# Designing a minibinder against ribosomal protein uL18

The surface that this binder covers on large ribosomal subunit protein uL18, from Malacoplasma penetrans, includes a helix rich in lysine and arginine, the loop after it, and a neighboring patch bearing aromatic side chains. The binder is a helical miniprotein of 65 residues.

Target sequence: MKNINLNRKEKRTERHKKVLRKFRKIDNDLPRLRITKTNQHIFAQLLDDNKNIVIASSSSVQLKLANGNIENSKKVGEDIAKKAISKKIKAINFDCGGSKYHGRVSALADAARKTGLKF

Starting binder: DPFIERFSFIVNNLVFDKKAGELDQDPKDIRELISIARYYARTEPSPEIRRNYREYRRMLKEVLQ

In silico complex, binder last:
């Protein structure tokens, strides 16, 4: 280990990674709440990656909402959280699929947390 | 890039916790994140990624307020 000759950039990158380790890590045993969106709609899936199954799903389409705007995204978040809790799932890993945690995605997540999901 | 994804996830959780009145993070750790965002906002090759880090830096400063 000490024989690795890291340059300044590599040393800085390692320090930055060390800082991130102070924060919550993804727990591989938890179900994954995956959010995807299109221009018109927003979708949430609760996934068990160990069994390769979809535990529950919700969307602005499933709820028969006109679109997946911020307000309707809150309804999707509440719905998927209720479904998860009814299956005795209270803790999950949040996965926004590379989307920025903002706007519609954050509204969904905030509503899910308020309904009782921990992430 | 796994690093920016992890960074984004952390920032988003801090923002949520702050809005909910449930933030339980040492402000020193948040200041370290601000320093990291400043560094990559200057040094990342991609202008889009630099812009993302500038935005994360602003979000983190608001969390401290």
């Amino acid at each position: 280990m000490k024989n690795i000759n890291l340059n300044r950039k590599e040393k800085r990158t390692e320090r930055h990674k060390k800082v991130l380790r102070k924060f919550r890590k993804i727990d591989n045993d938890l179900p994954r709440l995956r959010i995807t969106k299109t221009n018109q709609h927003i979708f949430a899936q609760l996934l068990d990656d160990n069994k390769n199954i979809v535990i529950a799903s919700s969307s602005s389409v499933q709820l028969k909402l006109a679109n997946g705007n911020i307000e309707n995204s809150k309804k999707v978040g509440e719905d998927i959280a209720k479904k998860a809790i009814s299956k005795k799932i209270k803790a999950i890993n949040f996965d926004c699929g590379g989307s920025k945690y903002h706007g519609r995605v954050s509204a969904l997540a905030d509503a899910a947390r308020k309904t009782g999901l921990k992430f | 890039d796994p690093f920016i994804e992890r960074f984004s996830f952390i920032v988003n959780n801090l923002v949520f916790d702050k809005k909910a009145g449930e933030l339980d993070q040492d402000p020193k750790d948040i200041r370290e994140l601000i320093s990291i965002a400043r560094y990559y906002a200057r040094t990342e090759p991609s202008p889009e990624i630099r812009r993302n880090y500038r935005e994360y830096r602003r979000m983190l400063k608001e969390v401290l307020q």

All structures and effects described here come from computer predictions of the interface, and none has been measured. Each candidate carries one mutation and is compared with the best design so far.

## R to D at position 6

The binder's R6, in its first helix, rests against the target's L20. What does a short, acidic side chain do here?

Predicted binding stays about the same, and the mutation is not kept. D6 forms a salt bridge with the target's R24, while the binder's E55 loses one with the target's K100. These and other shifts may cancel out.

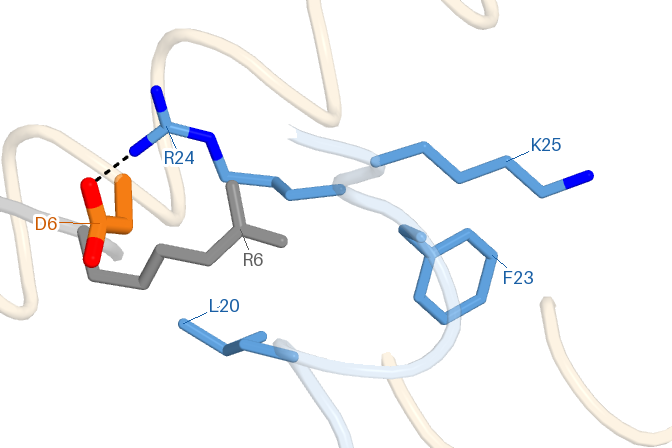
R to D at position 6 near the target's L20, F23 and R24, with the old side chain in gray, the new one in orange and target residues in blue. In every panel, a dashed line is a polar contact in that particular model; the description keeps to bonds found in a majority of the models.

## R to L at position 6

Would leucine, a pure hydrocarbon, suit the target's L20 better than the binder's R6 does?

This mutation is expected to hurt. No reliable binding pose emerges, which suggests that hydrophobicity alone is not enough here.

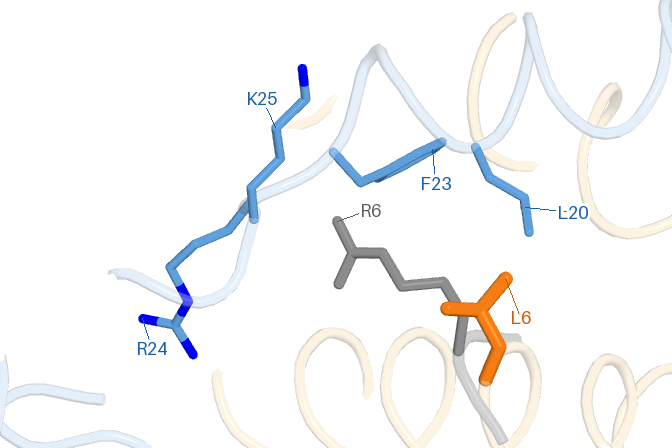
R to L at position 6, overlaid on the earlier pose, near the target's L20 and R24.

## F to M at position 7

The binder's F7 also touches the target's L20. Can flexible methionine stand in for the ring?

The swap is predicted to impair binding, and the binder's placement becomes uncertain. A broad, rigid ring may cover L20 better than a slender chain can.

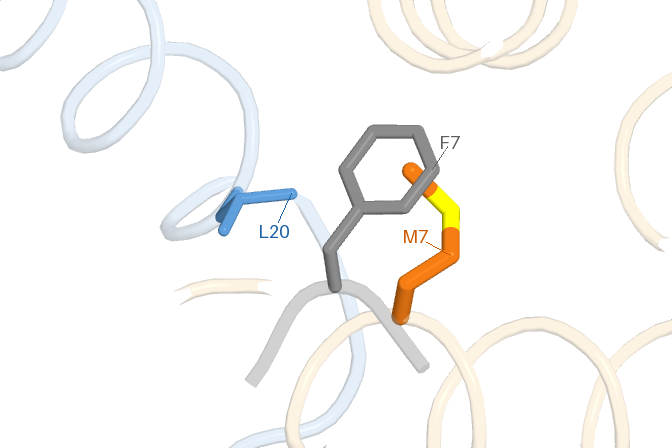
F to M at position 7, beside the target's L20.

## Q to Y at position 25

In the loop after the binder's first helix, Q25 lies against the target's F23. How does an aromatic neighbor for F23 fare?

Little change is expected, so glutamine stays. Y25 keeps the same contact, apparently with no advantage from its ring, and elsewhere the binder's Y39 gains a hydrogen bond to the target's R12.

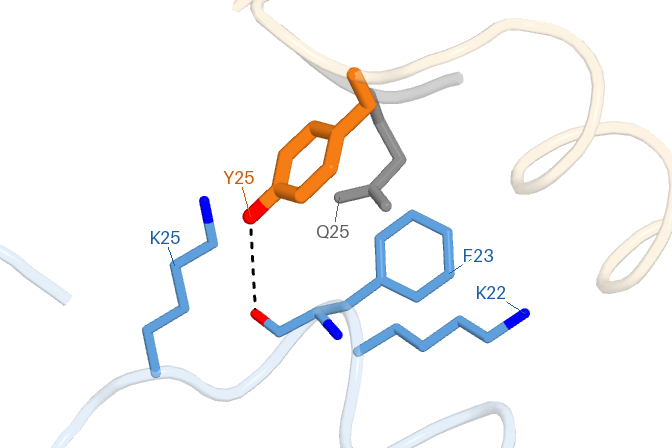
Q to Y at position 25, with the target's K22 and F23.

## I to M at position 10

The binder's I10 meets both L20 and F23 of the target. Does an unbranched side chain of similar size serve as well?

Predicted binding weakens, with no dependable pose. Isoleucine's compact, branched shape probably fits these two hydrophobic residues more closely.

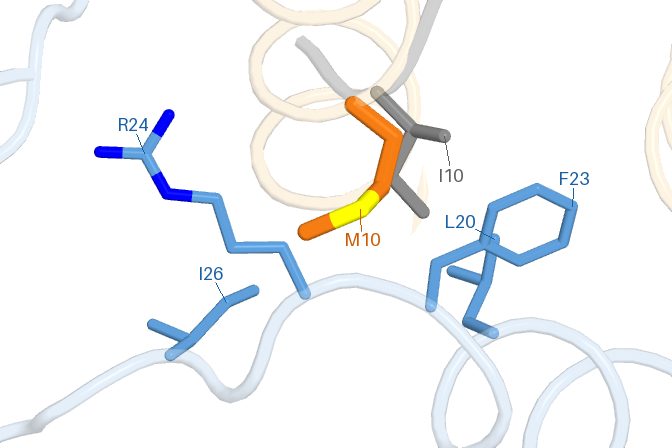
I to M at position 10, near the target's L20 and F23.

## N to Q at position 13

The binder's N13 makes a hydrogen bond to the target's R113. What if the amide reaches one carbon farther?

The extra length is expected to hurt, and the complex cannot be modelled with confidence. The amide may need to sit close to the helix to meet its partner.

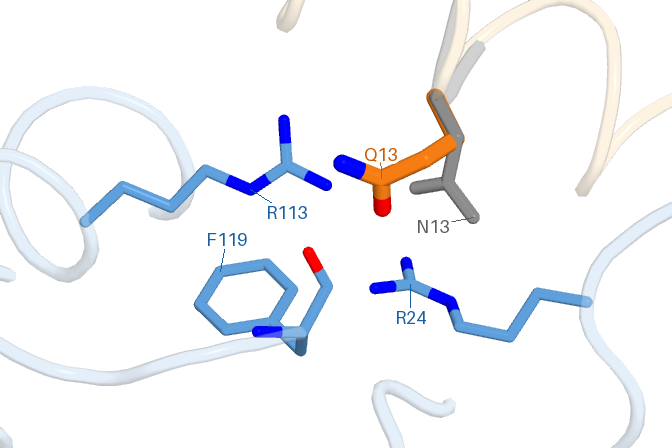
N to Q at position 13, overlaid on the earlier pose, with the target's R24 and R113.

## E to K at position 32

E32, in the binder's second helix, touches the target's V19 and forms a salt bridge with its K22. What follows from reversing the charge?

The prediction hardly moves, and glutamate is retained. K32 still touches V19, though its charge now lies near the like charge of K22. The salt bridge seems dispensable, perhaps because water screens it.

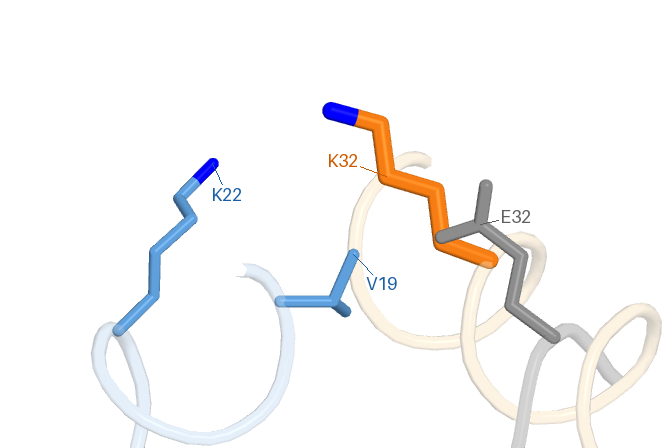
E to K at position 32, with the target's V19 and K22.

## F to M at position 16

The binder's F16, in the first helix, lies against the target's D110 and R113. How does methionine do in its place?

It is predicted to improve binding greatly, and this candidate becomes the best design so far. M16 nestles among the target's F94, Y101, R113 and F119. Its flexible, sulfur-containing chain probably reaches an aromatic pocket that the rigid ring could not.

Other contacts shift too. The binder's N12 gains hydrogen bonds to the target backbone at S99 and Y101, and the binder's F9 leaves the target's F94.

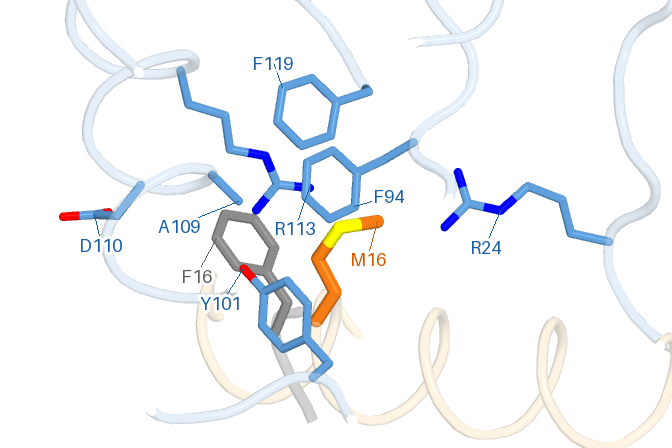
F to M at position 16, among the target's F94, Y101, D110, R113 and F119.

## N to D at position 13

With M16 in place, the binder's N13 hydrogen bonds to the target's R24. Is a negative charge a better match for that arginine?

Aspartate is expected to hurt badly, leaving no convincing pose. Since glutamine also fared poorly, the site may require both asparagine's length and its neutral amide.

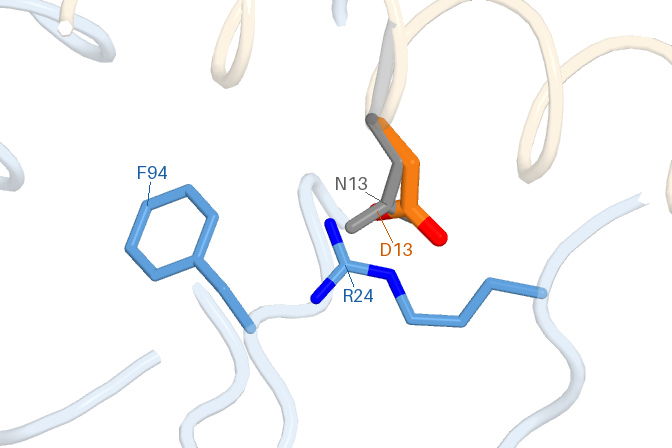
N to D at position 13, overlaid on the earlier pose, with the target's R24 and F94.

## F to Y at position 9

The binder's F9 now rests on the target's I26. Does adding a hydroxyl to the ring matter?

This mutation is expected to help, and it joins M16 in the best design so far. Y9 touches the same I26, so the contacts do not explain the gain. A polar tip may simply suit the edge of the interface.

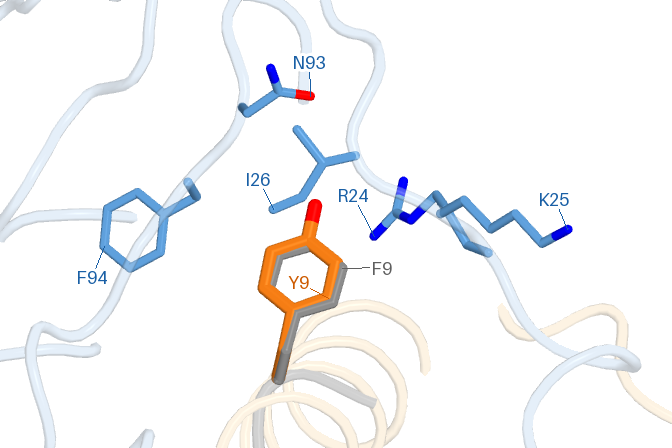
F to Y at position 9, near the target's I26, N93 and F94.

## Y to F at position 40

Y40, in the binder's second helix, both leans on and hydrogen bonds to the target's H16. What happens without its hydroxyl?

Binding is predicted to be much the same, and tyrosine remains. F40 still leans on the histidine, while the binder's V15 loses touch with the target's Y101. The ring seems to matter more than the hydrogen bond.

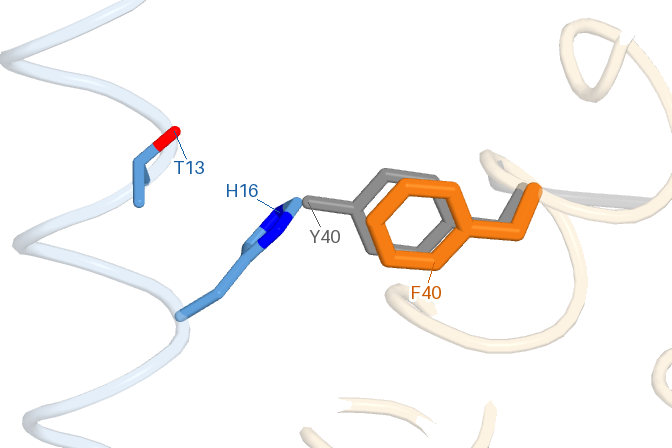
Y to F at position 40, with the target's T13 and H16.

## R to D at position 6, alongside Y9 and M16

The binder's R6 still touches the target's L20. How does aspartate behave in this updated design?

Here it is predicted to impair binding severely. The binder adopts a different pose, with D6 against the target's F43 and hydrogen bonded to its S59 and Q62. The contacts leave the cause unclear, but a mutation tolerated in one design need not be tolerated in another.

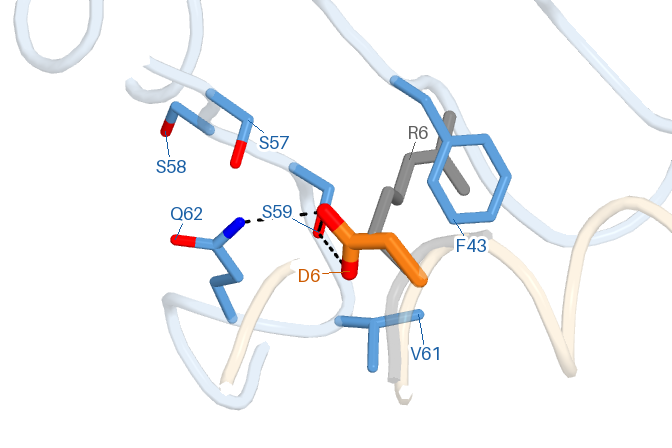
R to D at position 6, with the earlier binder overlaid on this candidate's pose, near the target's F43, S59 and Q62.

## D to S at position 17

The binder's D17 forms a salt bridge with the target's R24. What does small, neutral serine change?

The expected effect is negligible, and aspartate stays. S17 has no lasting target contact, and the binder's N13 and Q25 lose their hydrogen bonds to the target's R24 and K22 backbone, respectively. These polar links appear to contribute little by themselves.

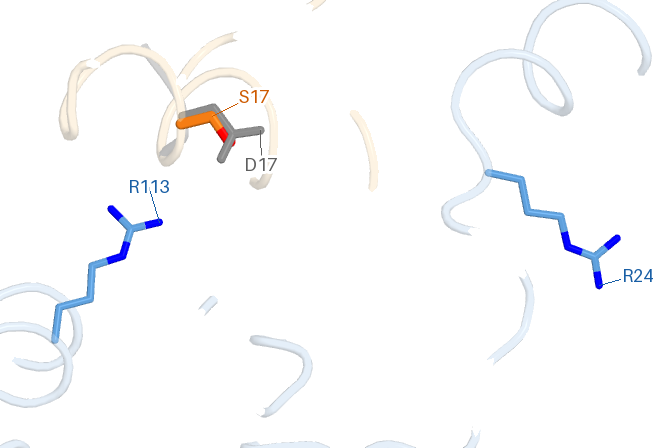
D to S at position 17, with the target's R24 and R113.

## Q to L at position 25

The binder's Q25 touches the target's F23 and, in the best design so far, hydrogen bonds to the backbone of its K22. Does leucine suit this loop?

Predicted binding falls sharply, and no trustworthy pose is found. The lost hydrogen bond is an incomplete explanation, since the previous candidate did without it. Tyrosine was tolerated earlier, so the loop may prefer a side chain with a polar end.

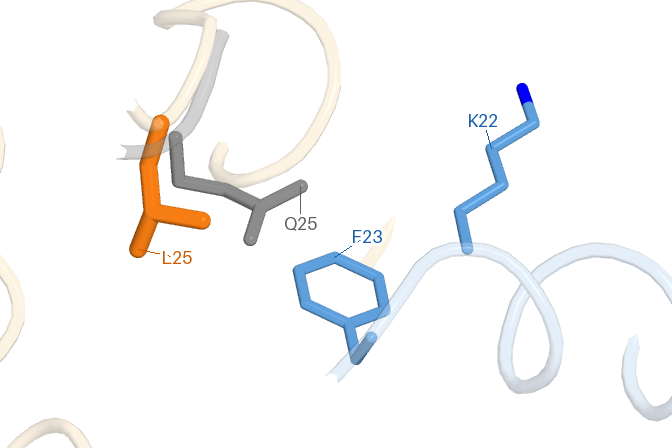
Q to L at position 25, overlaid on the earlier pose, with the target's K22 and F23.

## M to D at position 16

The binder's M16 sits among the target's F94, Y101, R113 and F119. Can aspartate take advantage of the arginine there?

The mutation is expected to hurt a great deal, with no settled pose. Burying a charge among aromatic rings probably costs more than pairing with R113 could repay.

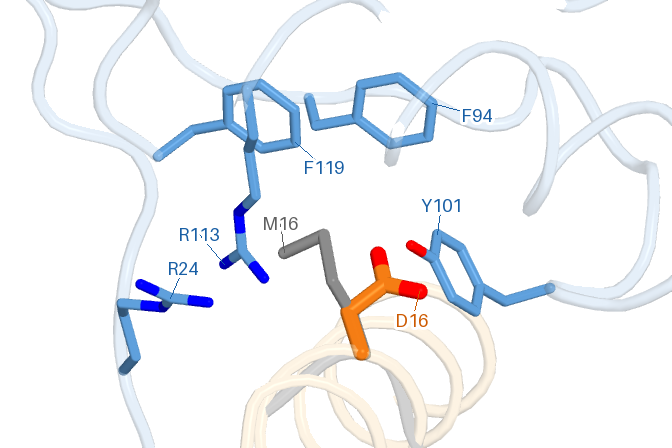
M to D at position 16, overlaid on the earlier pose, among the target's F94, Y101, R113 and F119.

## R to L at position 6, alongside Y9 and M16

The binder's R6 remains against the target's L20. Does the updated design accommodate leucine?

A large loss of binding is predicted, and the pose is again uncertain. This position may need a polar tip.

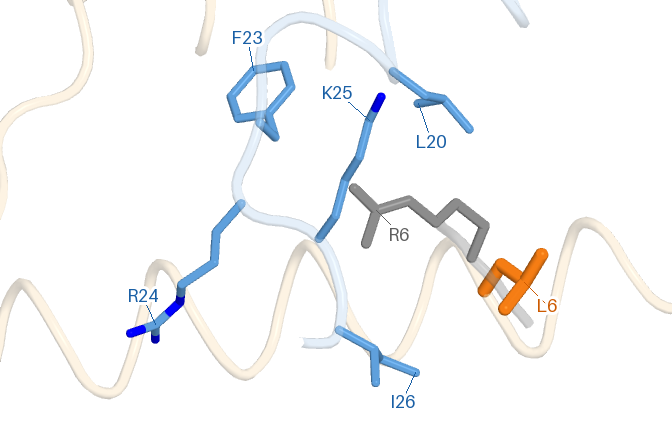
R to L at position 6, overlaid on the earlier pose, near the target's L20, F23 and R24.

## R to E at position 6

Glutamate is acidic like aspartate, but one carbon longer. How does it compare with the binder's R6 against the target's L20?

It is predicted to improve binding and is kept. E6 touches L20 without a new salt bridge, so the contacts alone do not account for the gain. Its charge plausibly suits this basic surface, while its longer stem and greater helix preference may set it apart from aspartate.

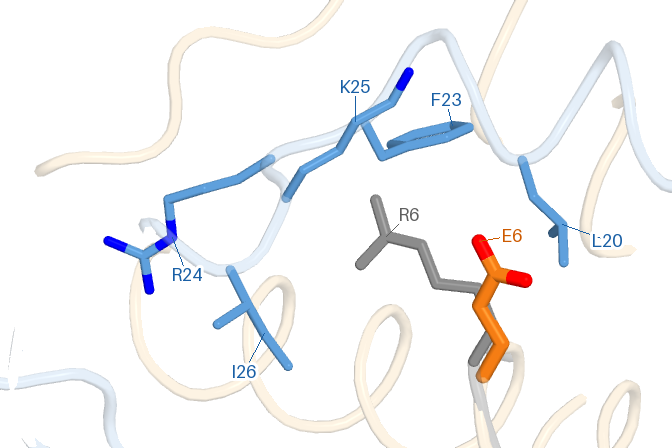
R to E at position 6, near the target's L20, R24 and K25.

## The resulting design

The best design overall combines R to E at position 6, F to Y at position 9 and F to M at position 16. It is predicted to bind far better than the starting binder, with a confidently modelled interface.

Final binder: DPFIEEFSYIVNNLVMDKKAGELDQDPKDIRELISIARYYARTEPSPEIRRNYREYRRMLKEVLQ

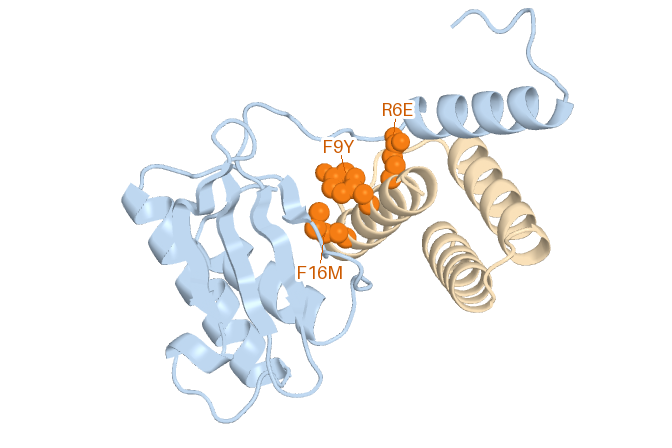
The whole final complex, with the target in pale blue, the binder in pale orange and the side chains that differ from the start as orange spheres.

## What this target wants from a binder

The predictions favor two hydrophobic anchors. One is methionine at binder position 16, among the target's F94, Y101 and F119. The other covers the target's L20 and F23, where the binder's F7 and I10 each do better than methionine. Around these, the favored binder residues are tyrosine at 9, asparagine at 13 and glutamate at 6. The binder's N12 hydrogen bonds to the target backbone, though it was never varied.

The binder's salt bridges from positions 17 and 32 and its hydroxyl at 40 each appear optional. The predictions argue against aspartate at 13 or 16, glutamine at 13, leucine at 6 or 25, and aspartate at 6 once Y9 and M16 are present. Although this surface is basic, negative charge is favored only where the side chain's shape and surroundings also suit it.